# Reshaping a nanobody against a DUF6894 protein

The target is a DUF6894 domain-containing protein from Sphingomonas gellani.

Target sequence: MRCRPMARYFLHLSNSFGFIHDEEGAEAADLSDARTLAVTTIRSLLSDEIKDGRFNLKGKIEIADDRGVQLAVVPFSDAVEVADANARMTMDQPDRPGT

Starting nanobody (numbered sequentially along the chain): QVQLQESGGGLVQAGGSLRLSCTYSGQTSRIAAFGWFRQAPGKERETVATIRTKNGSTQYADAVKGRFTISRDNAKDTVYLEMNSLKPEDTAVYYCASIGKYYSVLYPKNWGQGTQVTVSS

In silico complex, binder last:
Amino acid sequence: MRCRPMARYFLHLSNSFGFIHDEEGAEAADLSDARTLAVTTIRSLLSDEIKDGRFNLKGKIEIADDRGVQLAVVPFSDAVEVADANARMTMDQPDRPGT
Amino acid sequence: QVQLQESGGGLVQAGGSLRLSCTYSGQTSRIAAFGWFRQAPGKERETVATIRTKNGSTQYADAVKGRFTISRDNAKDTVYLEMNSLKPEDTAVYYCASIGKYYSVLYPKNWGQGTQVTVSS
Repeated sequence: MRCRPMARYFLHLSNSFGFIHDEEGAEAADLSDARTLAVTTIRSLLSDEIKDGRFNLKGKIEIADDRGVQLAVVPFSDAVEVADANARMTMDQPDRPGT
Repeated sequence: QVQLQESGGGLVQAGGSLRLSCTYSGQTSRIAAFGWFRQAPGKERETVATIRTKNGSTQYADAVKGRFTISRDNAKDTVYLEMNSLKPEDTAVYYCASIGKYYSVLYPKNWGQGTQVTVSS
């Protein structure tokens, strides 16, 4: 039986309210798992905010290692899919010429 | 539900000092930190200082290190921001916020109404 060694990742919040350090960090097996945790975290906080009528996607989680090296950035918009009353205008333009 | 109310803002001369207070109430058991934030005219709101409830650990924006001190009095349900050596660029509306925790990530959840600080030369 092999266990993947856990590493500590720091998930810093950066948004229109500024930057807030994650001083505790979280253990994850690798960067891929740390990115999944970031996505789950964003969904959790957005769920809480929408109960109060707020839905603000201007933010990101910056994932760093225990030496402070930034390894990844996960924008809030990467954690959710958004459709509105004009959803036909978002991602469904397959024959559109490139810019 | 967490309610927060700031007080102590005002007009002060450059080089002066001011102490802001933030009284909190409501369901405080899930609060991971408190923070002071500020918003100058035409600018985005920015983090000034935070204090963790668990261990009292503090963090400061570079612009205020050595001049501002965040502290918490649990008996009075109050968070303070002591501001010394004030500069005109410290002029802003100052907001207190309670900060929730989502896994290890800290996110401001509840905000006070703000208190104006104006630093004149």

All structures here are computed, not measured, and every outcome rests on how a prediction model scores the interface.

## Round 1: Y103M

Can methionine stand in for tyrosine at position 103 of the binder's CDR3 loop?

Predicted binding is weaker, so the starting design stays as the baseline. Both side chains rest against target L37, in a helix. Next door, however, binder Y102 shifts toward target T40 and T41, losing L45 and its hydrogen bond to D48. That knock-on change may be the cost.

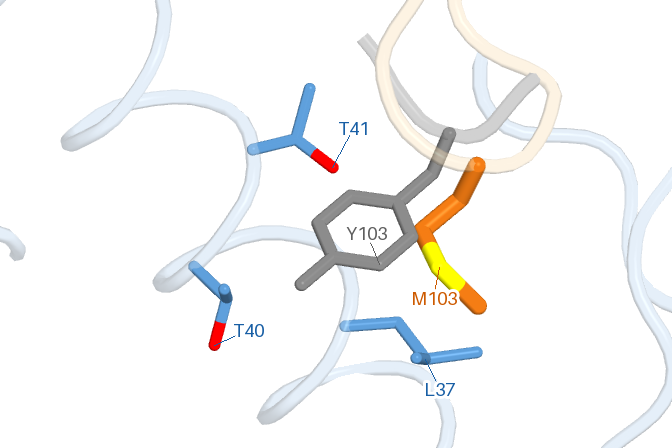
Y103M near target L37, T40 and T41, with the old side chain gray, the new one orange and target residues blue. These views use one predicted model apiece and draw its polar contacts as dashes; the discussion ignores those that don't recur across predictions.

## Round 2: Y103W

What about tryptophan in the same place?

The score is essentially unchanged, and the baseline stands. The larger ring keeps target L37 and also reaches T40, T41 and S44, so covering more of this helix is apparently not enough.

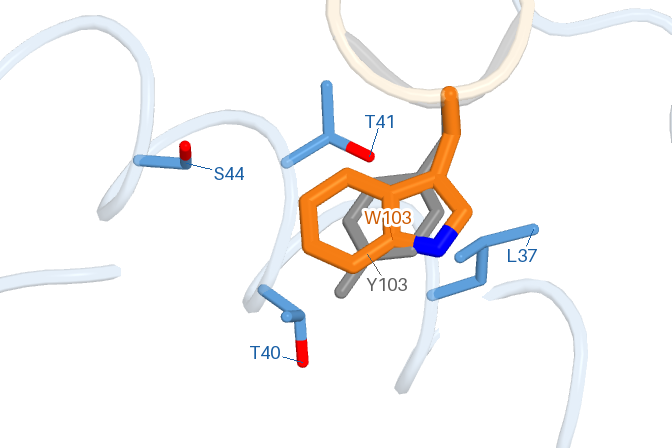
Y103W with target L37, T40, T41 and S44.

## Round 3: Y102V and Y107K

What happens when two CDR3 tyrosines become valine and lysine?

The pair is expected to reduce affinity greatly and is discarded. Binder Y107 lay among target L13, L45, E49 and F76, a largely hydrophobic patch, and lysine retains only L45. V102 meets target T41 and L45 but cannot make tyrosine's hydrogen bond to D48. Either loss could be responsible.

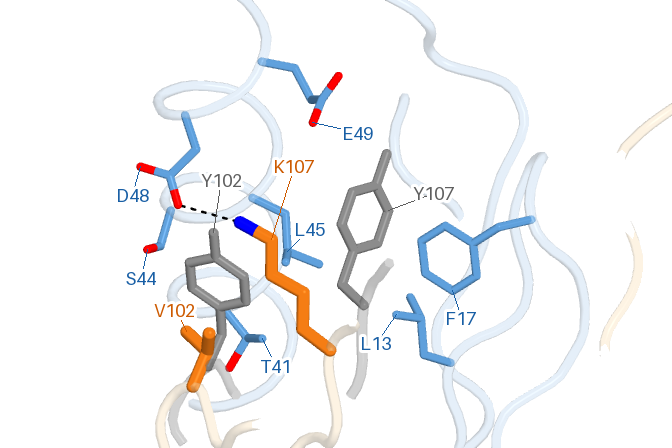
Y102V and Y107K with target L13, T41, L45, D48 and E49.

## Round 4: R52K and Y107H

How does the binder fare with lysine at CDR2 position 52 and histidine at 107?

By the model, it is far less likely to bind, and the baseline stays. No reliable pose emerges, so there are no new contacts to read. Binder R52 only grazed target E23, which makes the smaller, more polar ring at 107 the likelier cause, though neither mutation is tested alone.

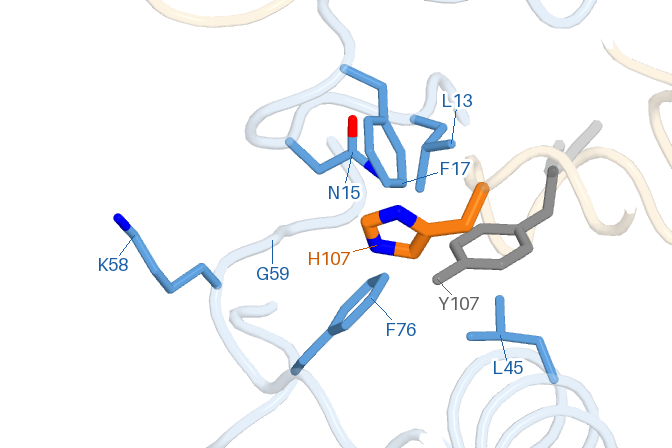
Y107H laid onto the earlier design's pose, near target L13, F17, L45 and F76.

## Round 5: Y103T

What does a small threonine do at position 103?

It is expected to enhance affinity, and it joins the baseline. Binder T103 keeps the contact with target L37 and adds both packing and a hydrogen bond with T41. Threonine carries a methyl and a hydroxyl close to the backbone, which seems to suit these nonpolar and polar neighbours.

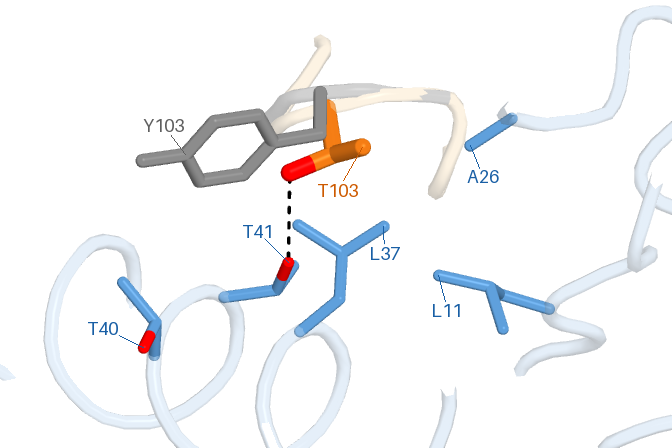
Y103T with target L37, T40 and T41.

## Round 6: R30K and T103Q

Can glutamine serve at 103, with lysine at CDR1 position 30?

This variant is far inferior by the score, so both mutations are dropped. Neither residue at binder position 30 holds a steady contact here. Q103 merely brushes target L37 and T41, without the hydrogen bond, and binder Y102 lets go of target L45 and D48, as in round 1. Long, flexible side chains at 103 may unsettle their neighbour.

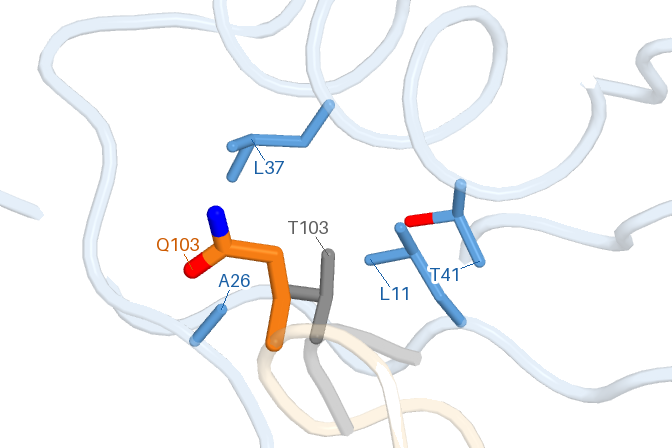
T103Q with target L37 and T41.

## Round 7: K101G and Y107T

What follows from shrinking two CDR3 residues to glycine and threonine?

Predicted binding is much weaker, and the baseline is unchanged. The model cannot place this variant with confidence. The mutations remove both binder K101's salt bridge to target E24 and the ring that covered target L13, L45 and F76, and their effects cannot be separated.

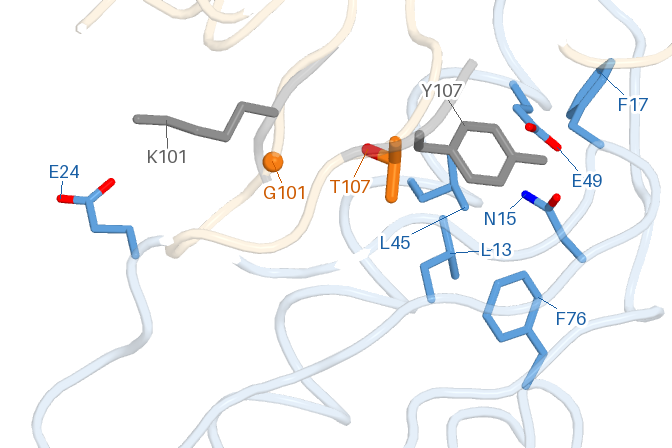
K101G and Y107T near target L13, E24, L45 and F76.

## Round 8: L106F

Does it matter whether CDR3 position 106 holds leucine or phenylalanine?

Phenylalanine makes the design less likely to bind, by the model, so leucine stays. Both lie against I20 in a target loop, but binder S57 loses its hydrogen bond to target E23. The bulkier ring gains no partner and may nudge that loop.

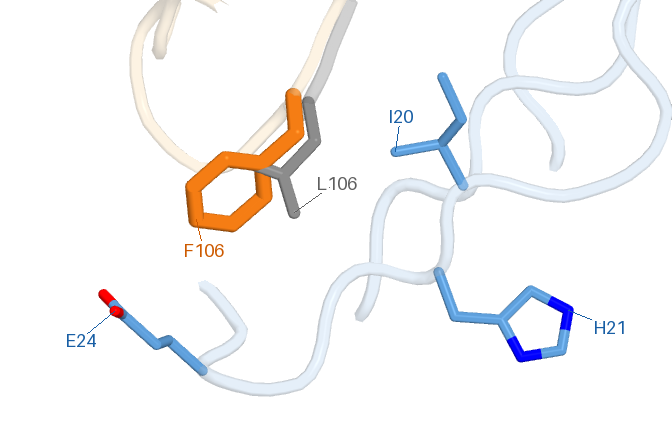
L106F with target I20, H21 and E24.

## Round 9: S104T and K109R

What comes of two conservative CDR3 swaps, serine to threonine and lysine to arginine?

Predicted binding is stronger, and both enter the baseline. Binder T104 preserves the hydrogen bond to target D22 and extends its packing from G25 to E24 and A26.

Binder K109 formed salt bridges with target D48 and E49. R109 bridges E49 and D52, hydrogen-bonds to the backbone of D48, and makes a backbone hydrogen bond with target R54. Arginine's broad charged group can serve several partners at once. That may help offset the nearby positive charge of R54 and a lost salt bridge between binder R52 and target E24, although T104 could share the credit.

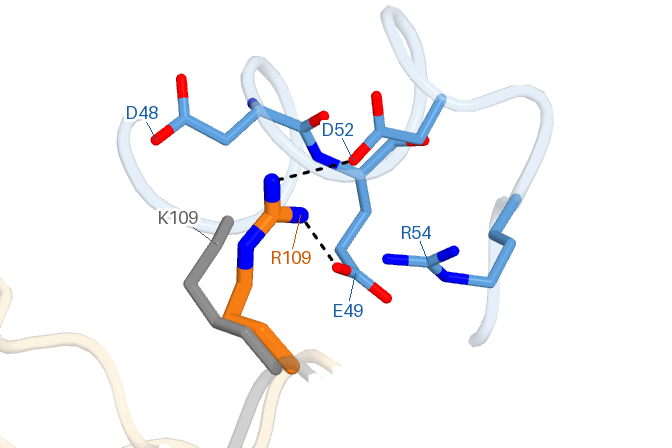
K109R with target D48, E49, D52 and R54.

## Round 10: S57A and R109K

What if lysine returns to 109 while CDR2 position 57 becomes alanine?

The combination is inferior by the score and is set aside. Binder K109 pairs with target D48 and E49 but misses D52 and the backbone bonds. A57 has no hydroxyl to offer target E23. Both losses plausibly contribute.

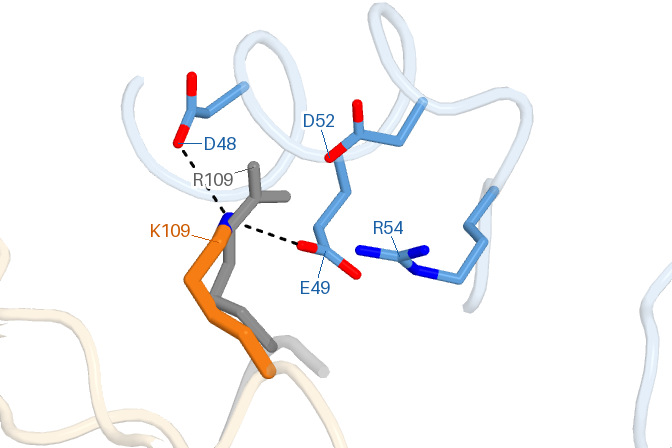
R109K with target D48, E49, D52 and R54.

## Round 11: I99L and G100Y

How do leucine and tyrosine fare at the start of CDR3?

Together they are expected to enhance affinity, and both are carried forward. Neither original residue had a steady contact, and the new ones only skim the target, L99 at I20 and Y100 at D48. These light touches explain little. Binder R52 regains its salt bridge to target E24, so the benefit may be indirect, perhaps through the shape of CDR3.

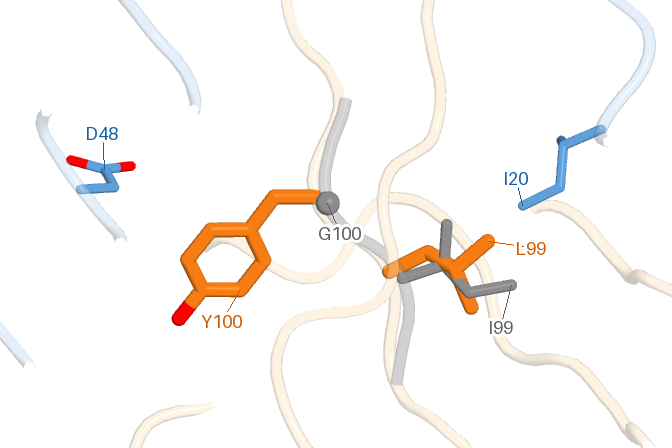
I99L and G100Y with target I20 and D48.

## Round 12: L99Y

What about a tyrosine at 99 as well?

Predicted binding is weaker, and L99 remains. Binder Y99 sits more firmly against target I20, but framework residue F37 loses that same partner. Binder T47 switches its hydrogen bond from the backbone of target F19 to that of F17, and binder Q59 loses its bond to target E23. The ring appears to displace existing contacts.

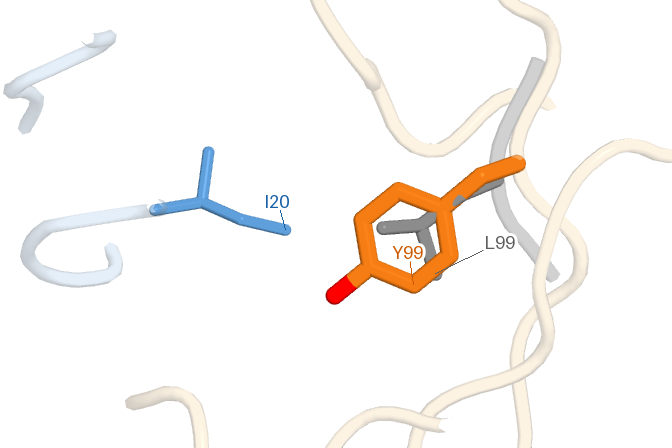
L99Y with target I20.

## Round 13: R52H and Y102W

Can histidine at 52 and tryptophan at 102 do the work of arginine and tyrosine?

By the model, this design is less likely to bind, so the baseline holds. Binder W102 reproduces tyrosine's contacts with target S44, L45 and D48, hydrogen bond included. H52 still touches target E23 but gives up arginine's salt bridges to E23 and E24. Histidine is mostly neutral, so lost charge pairing is the more likely explanation.

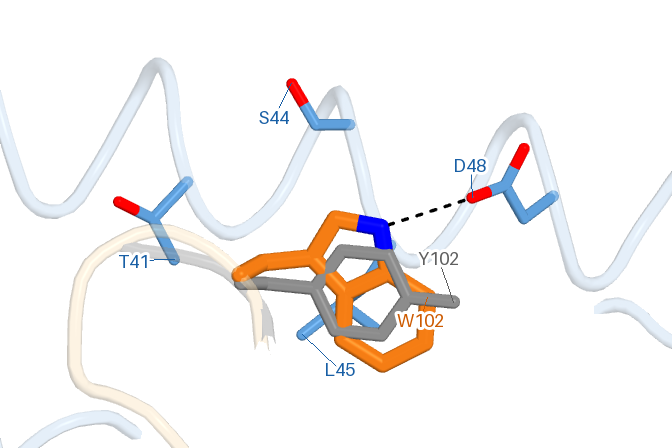
Y102W with target S44, L45 and D48.

## Round 14: V105L and R109N

What is the effect of leucine at 105 and asparagine at 109, both in CDR3?

They are expected to reduce affinity sharply, and neither is kept. Binder V105 nestled against target strand residues L11 and L13 and helix residue T41. Leucine keeps L13 and reaches I61 but leaves the other two. Uncharged N109 hydrogen-bonds to target E49 and R54, yet the salt bridges are gone. Altered fit and lost charge may both count.

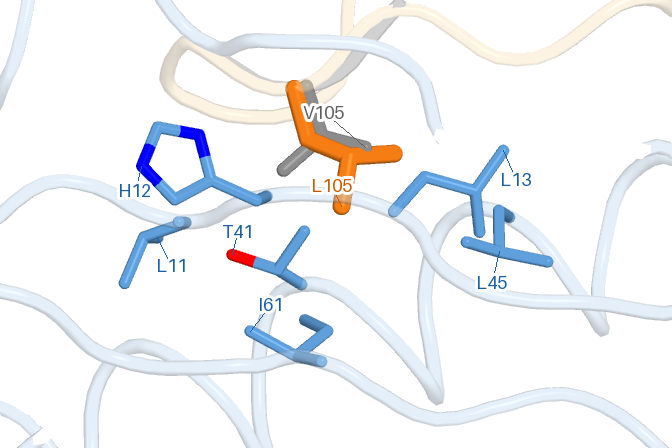
V105L with target L11, L13, T41 and I61.

## Round 15: V105I and Y107K

How does isoleucine at 105 perform alongside lysine at 107?

Predicted binding is far weaker, leaving the baseline in place. Binder I105 keeps all of valine's partners and adds target I61. K107 gains a salt bridge to target E49 and still touches L13 and L45, but loses F17 and F76. This suggests that a charge pair is a poor substitute for the aromatic ring, though isoleucine is not tested alone.

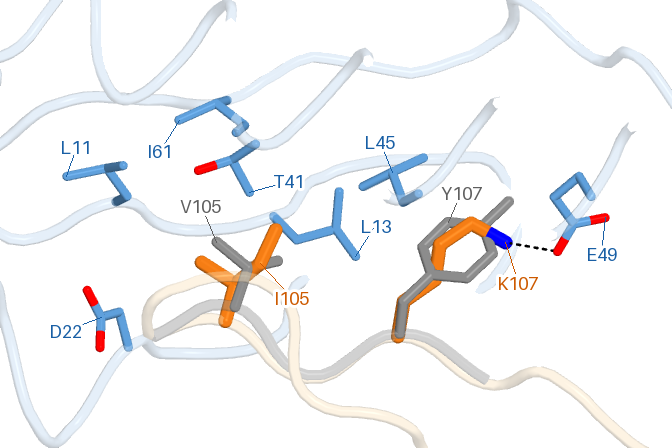
V105I and Y107K with target L11, L13, L45, E49 and I61.

## Round 16: R30L and R109S

What happens when two binder arginines give way to leucine and serine?

The result is inferior by the score, and both arginines stay. In this baseline, binder R30 forms a salt bridge with target D48, whereas L30 finds no stable partner. S109 retains only the backbone hydrogen bond with target R54. The acidic side of this helix seems to favor positive partners.

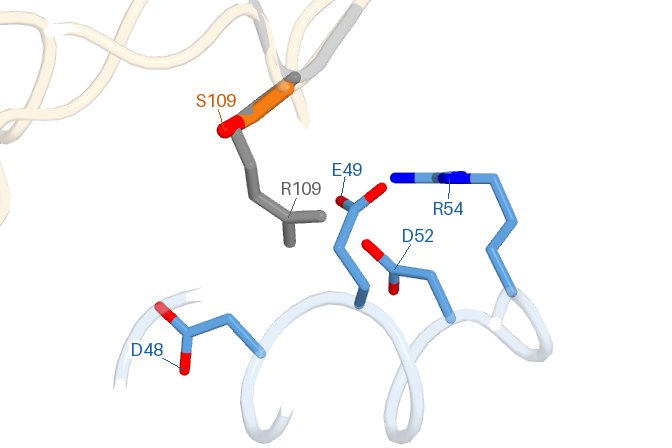
R109S with target D48, E49, D52 and R54.

## Round 17: Y102Q and L106Y

What if position 102 becomes glutamine and 106 becomes tyrosine?

The model rates this variant much less likely to bind, and it is dropped. Binder Q102 hydrogen-bonds to target S44 and touches T41, but abandons L45 and D48. Y106 trades its hold on target I20 for a hydrogen bond to E24, while binder S57 and Q59 lose their bonds to target E23. The new polar contacts apparently cannot repay these losses.

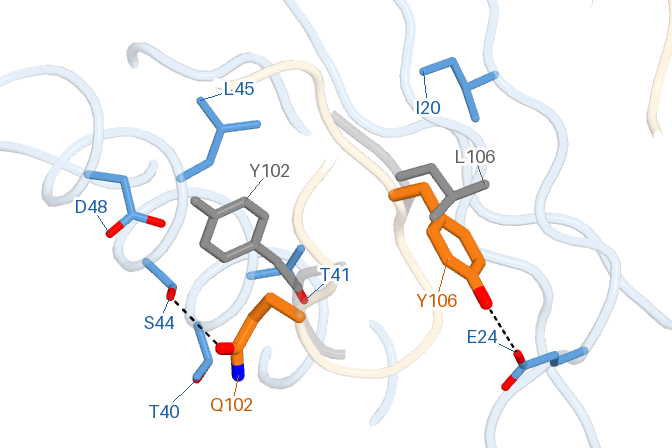
Y102Q and L106Y with target I20, E24, S44, L45 and D48.

## Round 18: S57R and Y107G

How does arginine at 57 combine with glycine at 107?

A large drop in affinity is expected, so the baseline stands. Binder R57 turns the hydrogen bond with target E23 into a salt bridge. Glycine has no side chain and only grazes target L13 and L45, and binder R109 loses target E49 while pairing with D48. The vacated hydrophobic patch probably outweighs anything gained at 57.

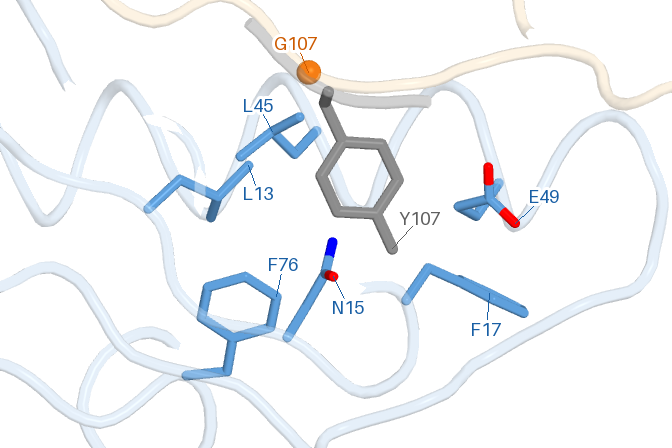
Y107G with target L13, F17, L45, E49 and F76.

## Round 19: Y102H and P108V

What do histidine at 102 and valine at 108 do to the CDR3 interface?

Predicted binding is much weaker, and neither is adopted. Binder H102 stays against target S44, L45 and D48, but its hydrogen bonds go to S44 and the L45 backbone instead of D48. V108 leaves proline's partners, target F17 and I20, and only brushes E49. Binder F37 and T47 also lose contacts with that target loop. Proline's rigid ring may help seat it, though H102 could share the blame.

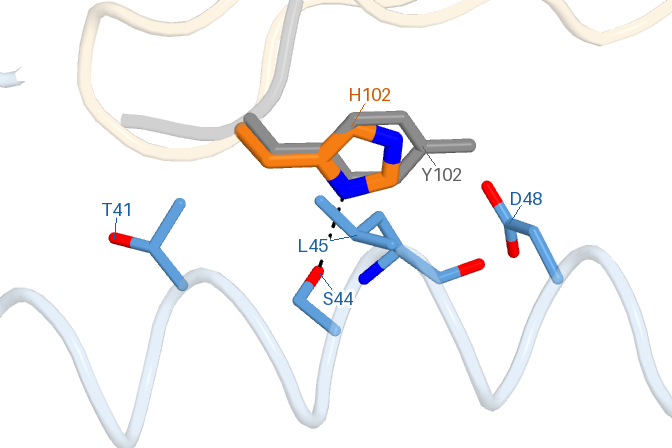
Y102H with target S44, L45 and D48.

## The resulting design

The best design is the baseline from round 11, carrying I99L, G100Y, Y103T, S104T and K109R. It is far superior to the start by the score, and its interface is predicted with confidence.

Final sequence: QVQLQESGGGLVQAGGSLRLSCTYSGQTSRIAAFGWFRQAPGKERETVATIRTKNGSTQYADAVKGRFTISRDNAKDTVYLEMNSLKPEDTAVYYCASLYKYTTVLYPRNWGQGTQVTVSS

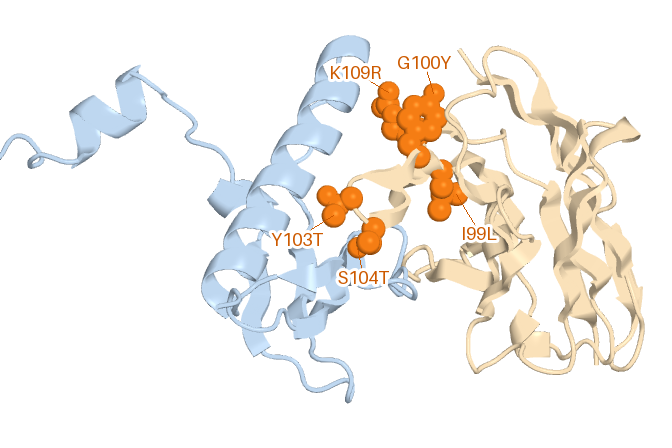
The whole final complex, with the target pale blue, the binder pale orange and side chains that differ from the start as orange spheres.

## What this target wants

The predictions favor a hydrophobic centre supplied mainly by CDR3. Binder Y107 covers target L13, F17, L45 and F76, and V105 meets target L11, L13 and T41. Every variant lacking Y107 has far weaker predicted binding, although each also carries another mutation. Binder L106 and P108, with framework F37, R45 and W111, enclose target F17 and I20.

Along the target helix, the model favors an aromatic residue at binder 102 that can hydrogen-bond to target D48, and a compact threonine at 103 for target L37 and T41. Around the edges, it favors positive charges and hydrogen-bond donors facing the target's acids: binder R109 for E49 and D52, R30 for D48, R52 for E23 and E24, K101 for E24, S57 and Q59 for E23, and T104 for D22. Binder L99 and Y100 are favored as a pair despite little direct contact.

The predictions argue against replacing Y107 with a small or charged residue, stripping those positive charges, putting long flexible side chains at 103, or crowding target I20 with rings at 99 or 106. A new contact seems worth little when it costs the neighbouring residues theirs.